# Shaping a nanobody against a DUF2249 protein

The binder covers a patch of strands, neighbouring loops and a short stretch of helix on a DUF2249 domain-containing protein from Fervidicoccus fontis. All structures and outcomes here are computed predictions, untested by experiment.

Target sequence: MSSSSCKEKEIVIEDVSKCTEHPFTLLIEKMECANENGEIFAVTVPSGTVPFNLLLDYANKYNVLIDVKPENDKIKYIIIPKKRSNKF

Starting nanobody: QVQLQESGGGLVQPGGSLRLSCAASGRTSGAIADSWFRQAPGKEREFVATANVFNGRTFYADSVQGRFTVSRDNAKNTVYLQMNSLKPEDTAVYYCAILIDGDSGGAPFYWGQGTQVTVSS

Backbone model:
Amino acid sequence: MSSSSCKEKEIVIEDVSKCTEHPFTLLIEKMECANENGEIFAVTVPSGTVPFNLLLDYANKYNVLIDVKPENDKIKYIIIPKKRSNKF
Amino acid sequence: QVQLQESGGGLVQPGGSLRLSCAASGRTSGAIADSWFRQAPGKEREFVATANVFNGRTFYADSVQGRFTVSRDNAKNTVYLQMNSLKPEDTAVYYCAILIDGDSGGAPFYWGQGTQVTVSS
Repeated sequence: MSSSSCKEKEIVIEDVSKCTEHPFTLLIEKMECANENGEIFAVTVPSGTVPFNLLLDYANKYNVLIDVKPENDKIKYIIIPKKRSNKF
Repeated sequence: QVQLQESGGGLVQPGGSLRLSCAASGRTSGAIADSWFRQAPGKEREFVATANVFNGRTFYADSVQGRFTVSRDNAKNTVYLQMNSLKPEDTAVYYCAILIDGDSGGAPFYWGQGTQVTVSS
């Protein structure tokens, strides 16, 4: 697993057309990171970019919670592990 | 398609209360978050409040915490913003915005047209 995919805890995507990685794929990667590391991640994307029902299905699979915070025309998805961080 | 119409704005004295309503029509199943924003003259639109419908969590801007409450009446397809202890700095056009899960194109926000709230003696 690339350590760079789990090092960035907060990512803002301004323009989806300029991303080399799909925002949905990025969210799934951060769910895996959150579940494995016990850490909180946030990804902000333009509204209408991510199908929420599918995102919630993956959150259940990775045992994480999702909170949604609107930021004007963007949505901050906050990915919260159900298990606490354990640094050992 | 979803259409939103705010109502309940008006002129109120400092310390007063208002309840804004946001009536939704069209497809409203799949609502994710009920949100309120406001824009005062000469200022950028700012976040006021949101309730995450799917998990029940609420978030408020610091400037309104403890004074404003967001809620929903599912039977009426209506979102509310109860505003108490109003101050002149709460004067703005208030917009409701509802995040609704789409079939295939993501989860867009739907916006109302706005309702004016003026707090003045």

Numbering runs sequentially along each chain, without an antibody scheme. Substitutions always refer to the binder, and each variant is compared with the baseline, the best design so far.

## p.Phe59Lys

Q: How does p.Phe59Lys in CDR2 fare?

A: It is far inferior by the score. Phe59 rests against target Asp67. Lysine might pair with that acid, but no reliable complex is predicted, suggesting that charge cannot replace the ring's packing.

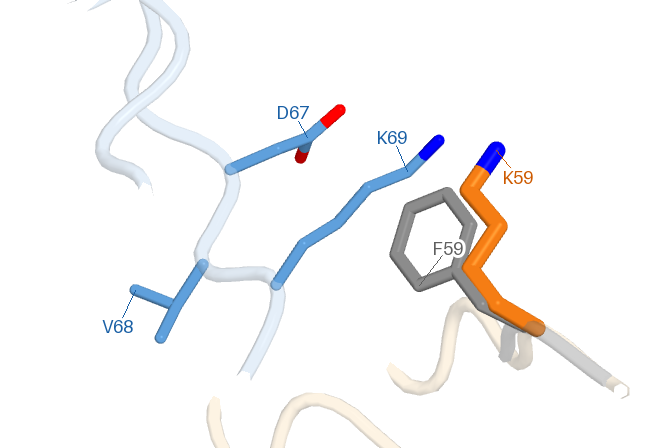
p.Phe59Lys overlaid on the baseline pose near target Asp67, Val68 and Lys69, with the old side chain gray, the new orange and the target blue. Throughout, dashed lines are the polar contacts of just the one model drawn; the text goes by what most predictions agree on, which may be fewer bonds.

## p.Asp101Glu, p.Gly106Arg, p.Phe109Leu

Q: What do these three CDR3 substitutions do together?

A: The variant is far superior by the score and becomes the baseline. The longer Glu101 keeps its contacts with target Phe52 and Asn53 and adds a hydrogen bond to the latter. Arg106 packs against target Gly48, which glycine only grazed. Leu109 retains target Pro70 but gives up Ser47 and Ile75. No single substitution can take the credit.

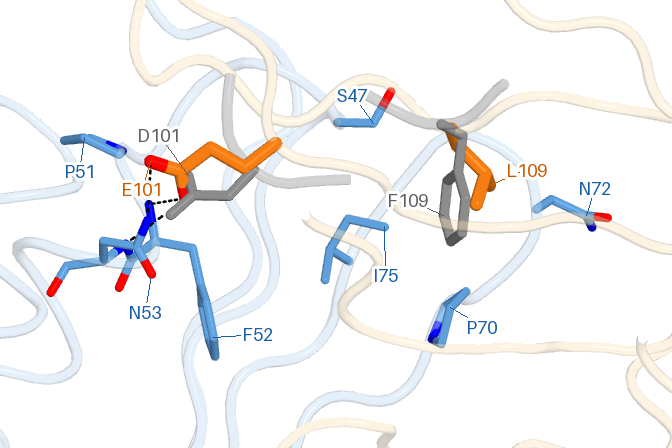
p.Asp101Glu and p.Phe109Leu with target Phe52, Asn53, Pro70 and Ile75.

## p.Leu99Gly, p.Pro108Ala, p.Leu109Lys

Q: How does CDR3 respond to this trio?

A: By the score, the result is far inferior, and its placement is uncertain. Leu99 and Leu109 cover target Ile75 and Pro70 respectively, while Pro108 hardly makes contact. Removing one leucine and charging the other plausibly spoils a hydrophobic patch.

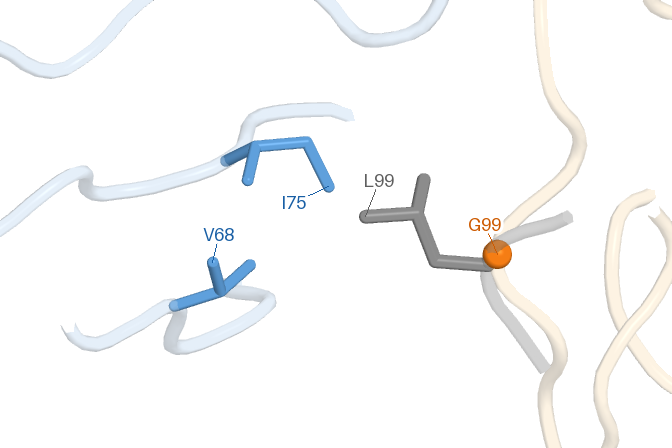
p.Leu99Gly overlaid on the baseline pose near target Val68 and Ile75.

## p.Thr50Asn, p.Phe59Ile

Q: What follows from these two CDR2 substitutions?

A: The score marks them as far inferior. Asn50 keeps target Pro70 and adds a hydrogen bond to the Val68 backbone, while Ile59 shifts from target Asp67 to Lys69. Binder Ile32, Ala33 and Ser35 lose packing, which may outweigh the added bonding.

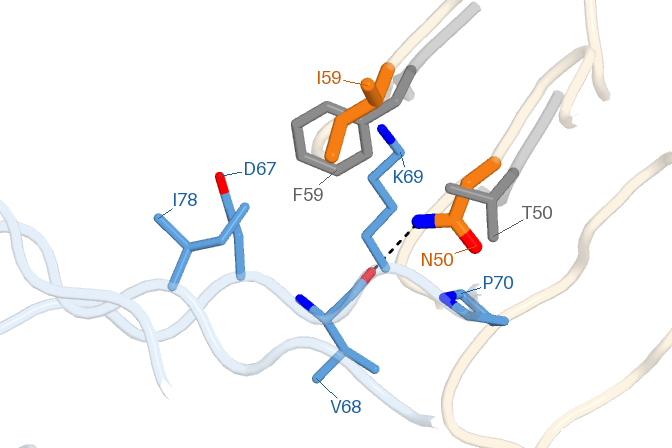
p.Thr50Asn and p.Phe59Ile beside target Asp67 to Pro70.

## p.Asn52His, p.Leu99Trp, p.Ala107Val

Q: What happens with three larger side chains across CDR2 and CDR3?

A: This variant is far inferior by the score and has no dependable pose. In the baseline, Asn52 and Ala107 hydrogen-bond to the target backbone at Val68 and Gly48, and Leu99 meets Ile75. Extra bulk may crowd these close approaches.

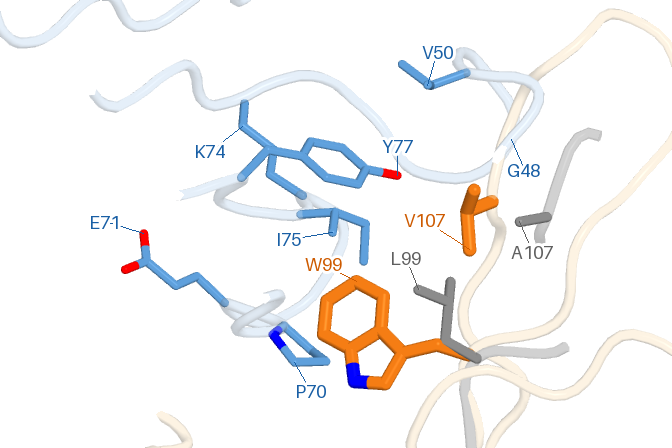
p.Leu99Trp and p.Ala107Val overlaid on the baseline pose near target Gly48, Val50, Ile75 and Tyr77.

## p.Ser35Met, p.Phe54Trp, p.Gly105Ile

Q: What about enlarging one residue in each CDR?

A: The outcome is far inferior by the score, with no convincing complex. Baseline Phe54 fits against target Phe52, Leu56, Ile66 and Val68, Ser35 touches Pro70, and Gly105 skims Val50 to Phe52. Any of the replacements could be too large.

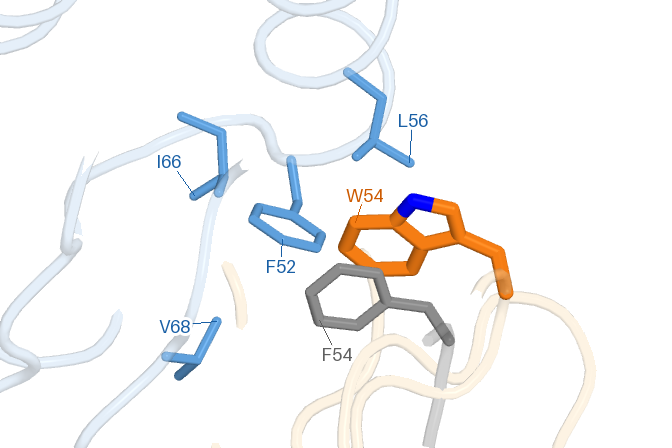
p.Phe54Trp with target Phe52, Leu56, Ile66 and Val68.

## p.Phe54Ile, p.Glu101Gly

Q: How do smaller residues at these CDR2 and CDR3 positions compare?

A: They are far inferior by the score, and the pose is unresolved. Isoleucine is hydrophobic but may not fill the ring's site, while glycine removes the side chain lying against target Phe52 and Asn53.

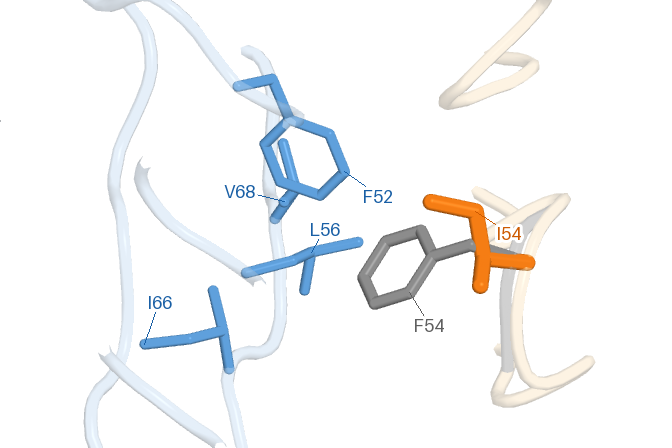
p.Phe54Ile overlaid on the baseline pose near target Phe52, Leu56, Ile66 and Val68.

## p.Arg57Tyr, p.Gly105Tyr

Q: What does a tyrosine in each of CDR2 and CDR3 do?

A: The pair proves far inferior by the score, without a trustworthy pose. Tyrosine cannot reproduce Arg57's salt bridge to target Asp67, and a ring at 105 may crowd the region around target Pro51.

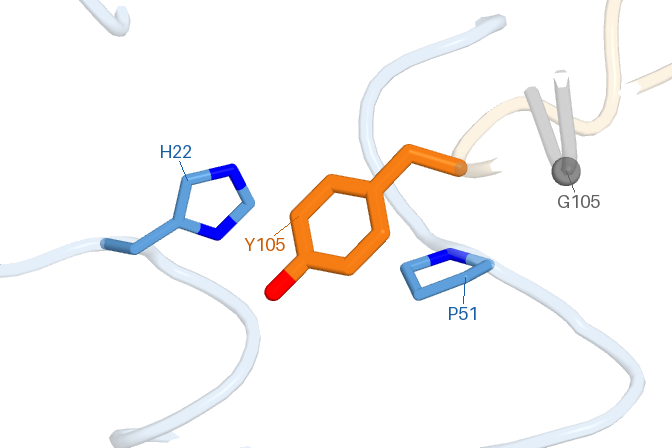
p.Gly105Tyr near target His22 and Pro51.

## p.Phe54Asp, p.Glu101Asp, p.Leu109Phe

Q: How does an acid at 54 fare alongside two reversions?

A: The variant is far inferior by the score and cannot be placed reliably. Asp101 and Phe109 both allow a pose in the starting design, so suspicion falls on Asp54, which would put a charge into a hydrophobic site.

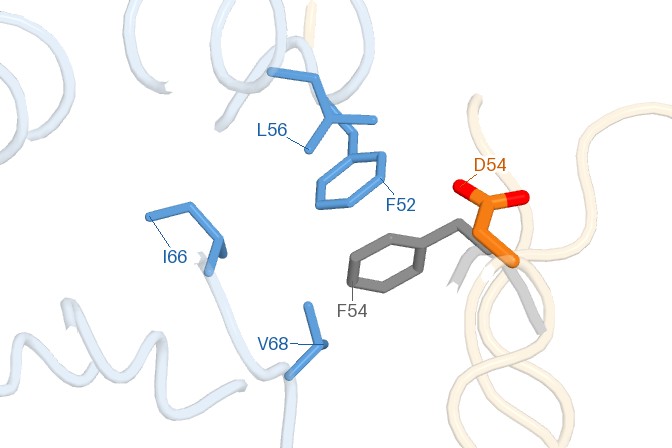
p.Phe54Asp overlaid on the baseline pose near target Phe52, Leu56, Ile66 and Val68.

## p.Glu101Gln, p.Leu109Trp

Q: What comes of an amide and a large ring in CDR3?

A: By the score they are far inferior, and no firm pose emerges. Glutamine keeps the shape of Glu101 but drops its charge. Tryptophan may be too big for Leu109's place against target Pro70.

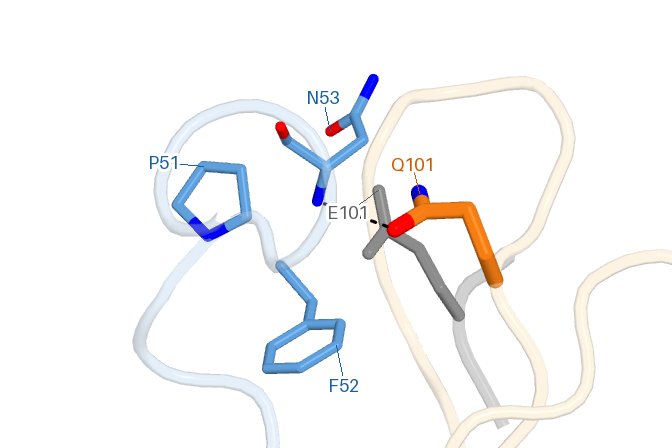
p.Glu101Gln beside target Pro51, Phe52 and Asn53.

## p.Asn52Gln, p.Glu101Pro

Q: What do a longer CDR2 amide and a CDR3 proline do?

A: This variant is superior by the score and becomes the baseline. Gln52 keeps the hydrogen bond to the target Val68 backbone and also reaches Asp67. Pro101 makes no lasting contact, but Gly105 now bonds to the target Phe52 backbone and Arg106 spreads onto Thr49 and Val50. Proline may reshape the loop, though its effect is not isolated. The Glu101 contacts are evidently dispensable here.

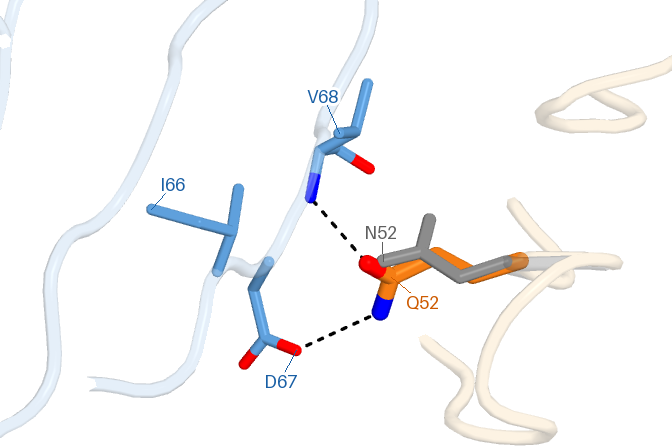
p.Asn52Gln with target Ile66, Asp67 and Val68.

## p.Gly105Tyr, p.Leu109Val

Q: How does CDR3 respond to one larger and one smaller residue?

A: The result is far inferior by the score, with no credible pose. Tyrosine may disturb Gly105's backbone bond to target Phe52, and valine may be too short to span target Pro70 and Ile75, as Leu109 now does.

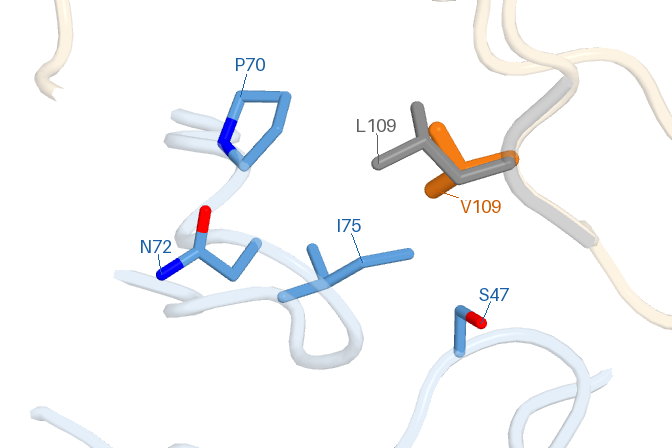
p.Leu109Val near target Ser47, Pro70, Asn72 and Ile75.

## p.Ser35Gly

Q: What is the effect of p.Ser35Gly alone in CDR1?

A: It is far inferior by the score. The contact with target Pro70 disappears, although Ile32 and Phe54 gain packing. The contacts do not readily explain so large a drop; glycine might loosen the nanobody's own structure.

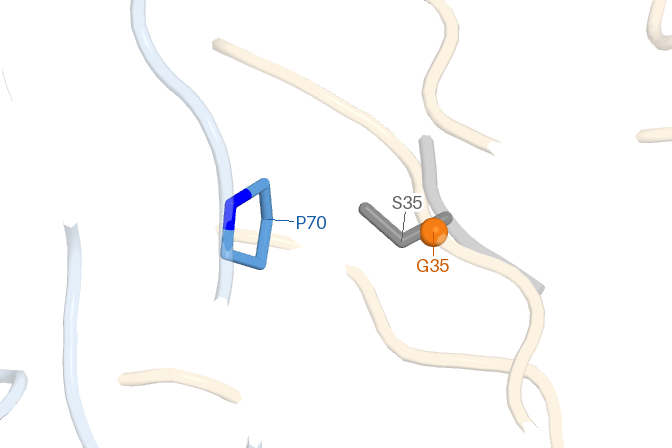
p.Ser35Gly beside target Pro70.

## p.Pro108Lys

Q: What is the effect of p.Pro108Lys alone in CDR3?

A: It is superior by the score and becomes the baseline. Proline packs against target Gly48, whereas lysine only brushes Ser47 and Gly48. Yet Leu109 gains a backbone hydrogen bond to target Ser47, Leu99 reaches Val68 and Phe54 regains Ile66, although Ser35 leaves Pro70. The benefit seems indirect, perhaps from freeing the backbone.

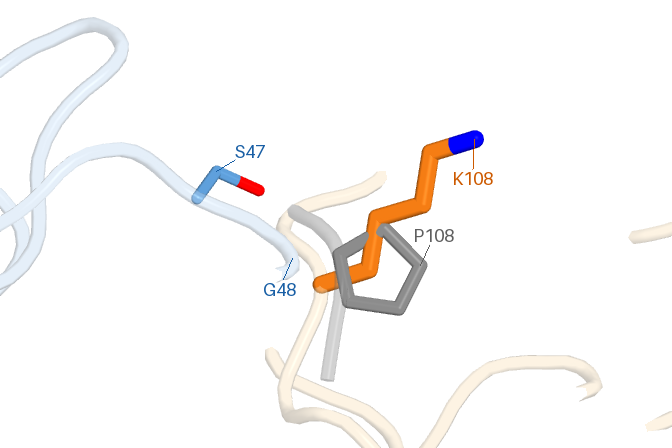
p.Pro108Lys beside target Ser47 and Gly48.

## p.Ala33Tyr, p.Phe59Trp

Q: How do larger aromatics in CDR1 and CDR2 compare?

A: The score rates them inferior. Tyr33 covers target Val68 to Pro70, where alanine scarcely reached Val68. Trp59, however, loses the packing on target Asp67 and Lys69, and Phe54 loses Ile66. The gains apparently fail to offset the losses.

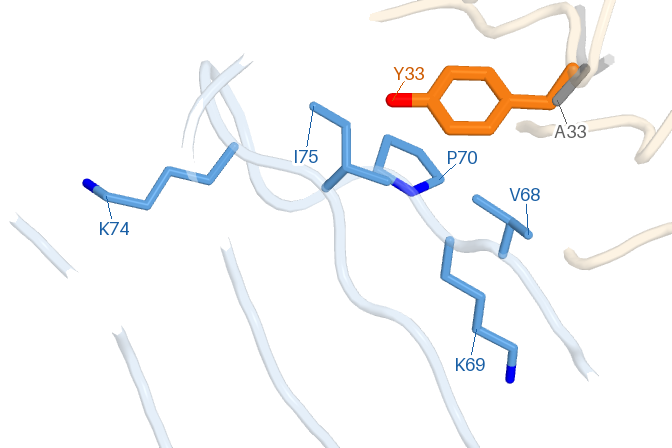
p.Ala33Tyr with target Val68, Lys69 and Pro70.

## p.Gln52Lys, p.Arg106Val

Q: What happens when CDR2 gains a charge and CDR3 loses one?

A: The variant is far inferior by the score. Lys52 forms a salt bridge with target Asp67 but loses the Val68 backbone bond and packing. Val106 touches the same target residues as arginine, so the contacts point more toward position 52, without proving it responsible.

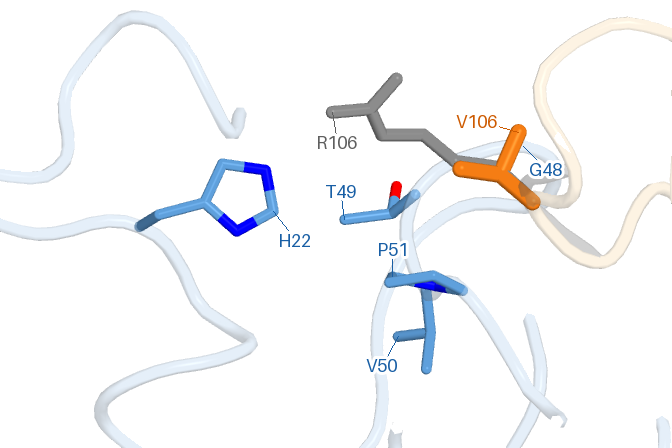
p.Arg106Val beside target Gly48 to Pro51.

## p.Phe54Trp, p.Leu99Ala, p.Ala107Val

Q: What does redistributing hydrophobic bulk across CDR2 and CDR3 do?

A: By the score, it is far inferior. Trp54 loses target Val68, and Ala99 lets go of both Val68 and Ile75. Val107 keeps its backbone bonds and adds packing on target Phe52 and Ile75, seemingly too little to compensate.

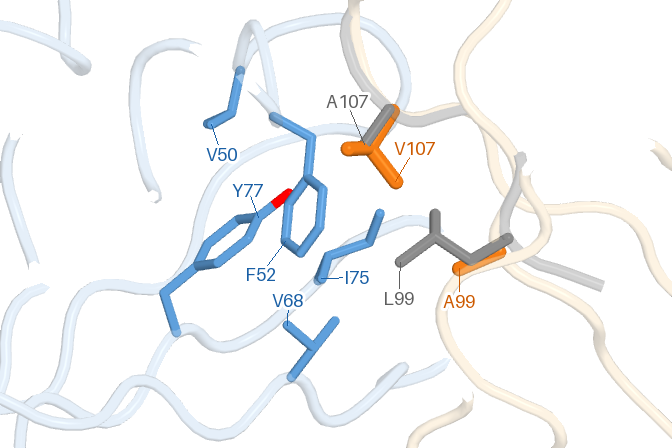
p.Ala107Val and p.Leu99Ala with target Val50, Phe52, Val68 and Ile75.

## p.Phe54Val, p.Phe59Met, p.Leu109Phe

Q: How does exchanging these CDR2 and CDR3 hydrophobic residues fare?

A: The combination is far inferior by the score. Val54 loses hold of the hydrophobic site, probably being too short. Met59 keeps target Lys69 but not Asp67, and Phe109 retains its packing but loses the backbone bond to target Ser47.

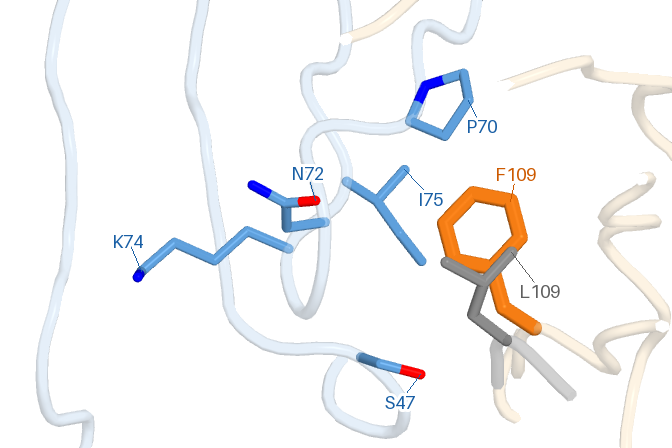
p.Leu109Phe near target Ser47, Pro70 and Ile75.

## p.Arg106Gly, p.Ala107Leu

Q: What follows from shifting bulk one position along CDR3?

A: The score finds it far inferior. Gly106 gives up most of the packing along target Gly48 to Pro51. Leu107 reaches target Phe52 and Tyr77 but loses the Val50 backbone bond, and Leu109's bond to Ser47 also goes. The loop appears less well seated.

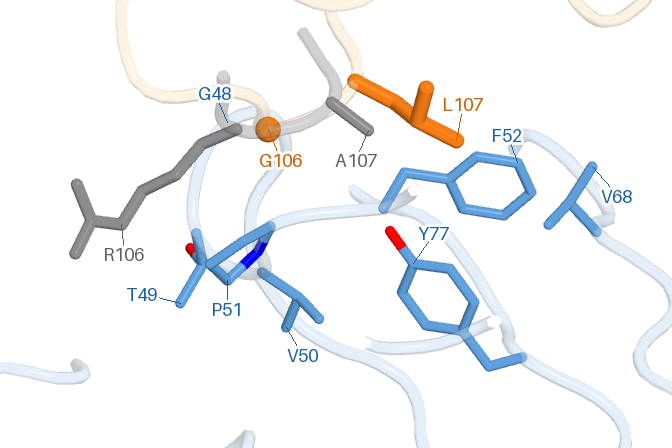
p.Arg106Gly and p.Ala107Leu with target Gly48 to Phe52 and Tyr77.

## What this target wants

The best design carries p.Asn52Gln, p.Asp101Pro, p.Gly106Arg, p.Pro108Lys and p.Phe109Leu. It is far superior to the start by the score, with a confidently predicted interface.

Final sequence: QVQLQESGGGLVQPGGSLRLSCAASGRTSGAIADSWFRQAPGKEREFVATAQVFNGRTFYADSVQGRFTVSRDNAKNTVYLQMNSLKPEDTAVYYCAILIPGDSGRAKLYWGQGTQVTVSS

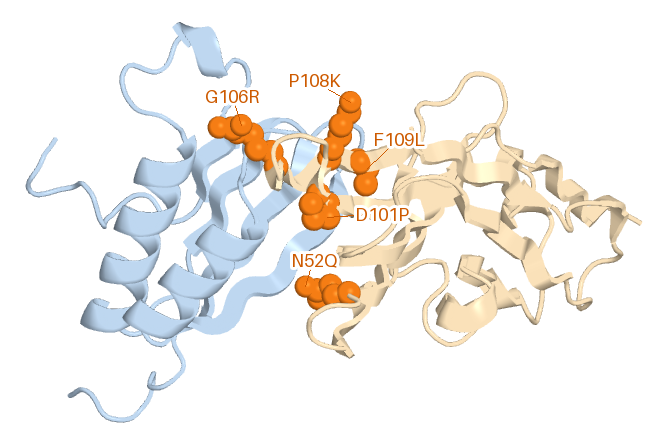
The final complex, with the target pale blue, the binder pale orange and side chains that differ from the start as orange spheres.

In CDR2, the predictions favor Phe54 against target Phe52, Leu56, Ile66 and Val68. They also favor polar groups along target Ile66 to Val68: amides at binder positions 52 and 55, and Arg57 paired with Asp67. Phe59 covers target Asp67 and Lys69.

In CDR3, they favor leucines at 99 and 109 over target Val68, Pro70 and Ile75, with Arg106 along the Gly48 to Pro51 loop. A small Ala107 bonds to that loop's backbone. Pro101 and Lys108 probably act through loop shape.

The predictions disfavor glycine at 35 and lysine at 59. Variants that replace Phe54 or Leu99, or enlarge Gly105 or Ala107, are also all inferior, though each carries other substitutions too. Avoid trading backbone hydrogen bonds or close packing for extra bulk or charge.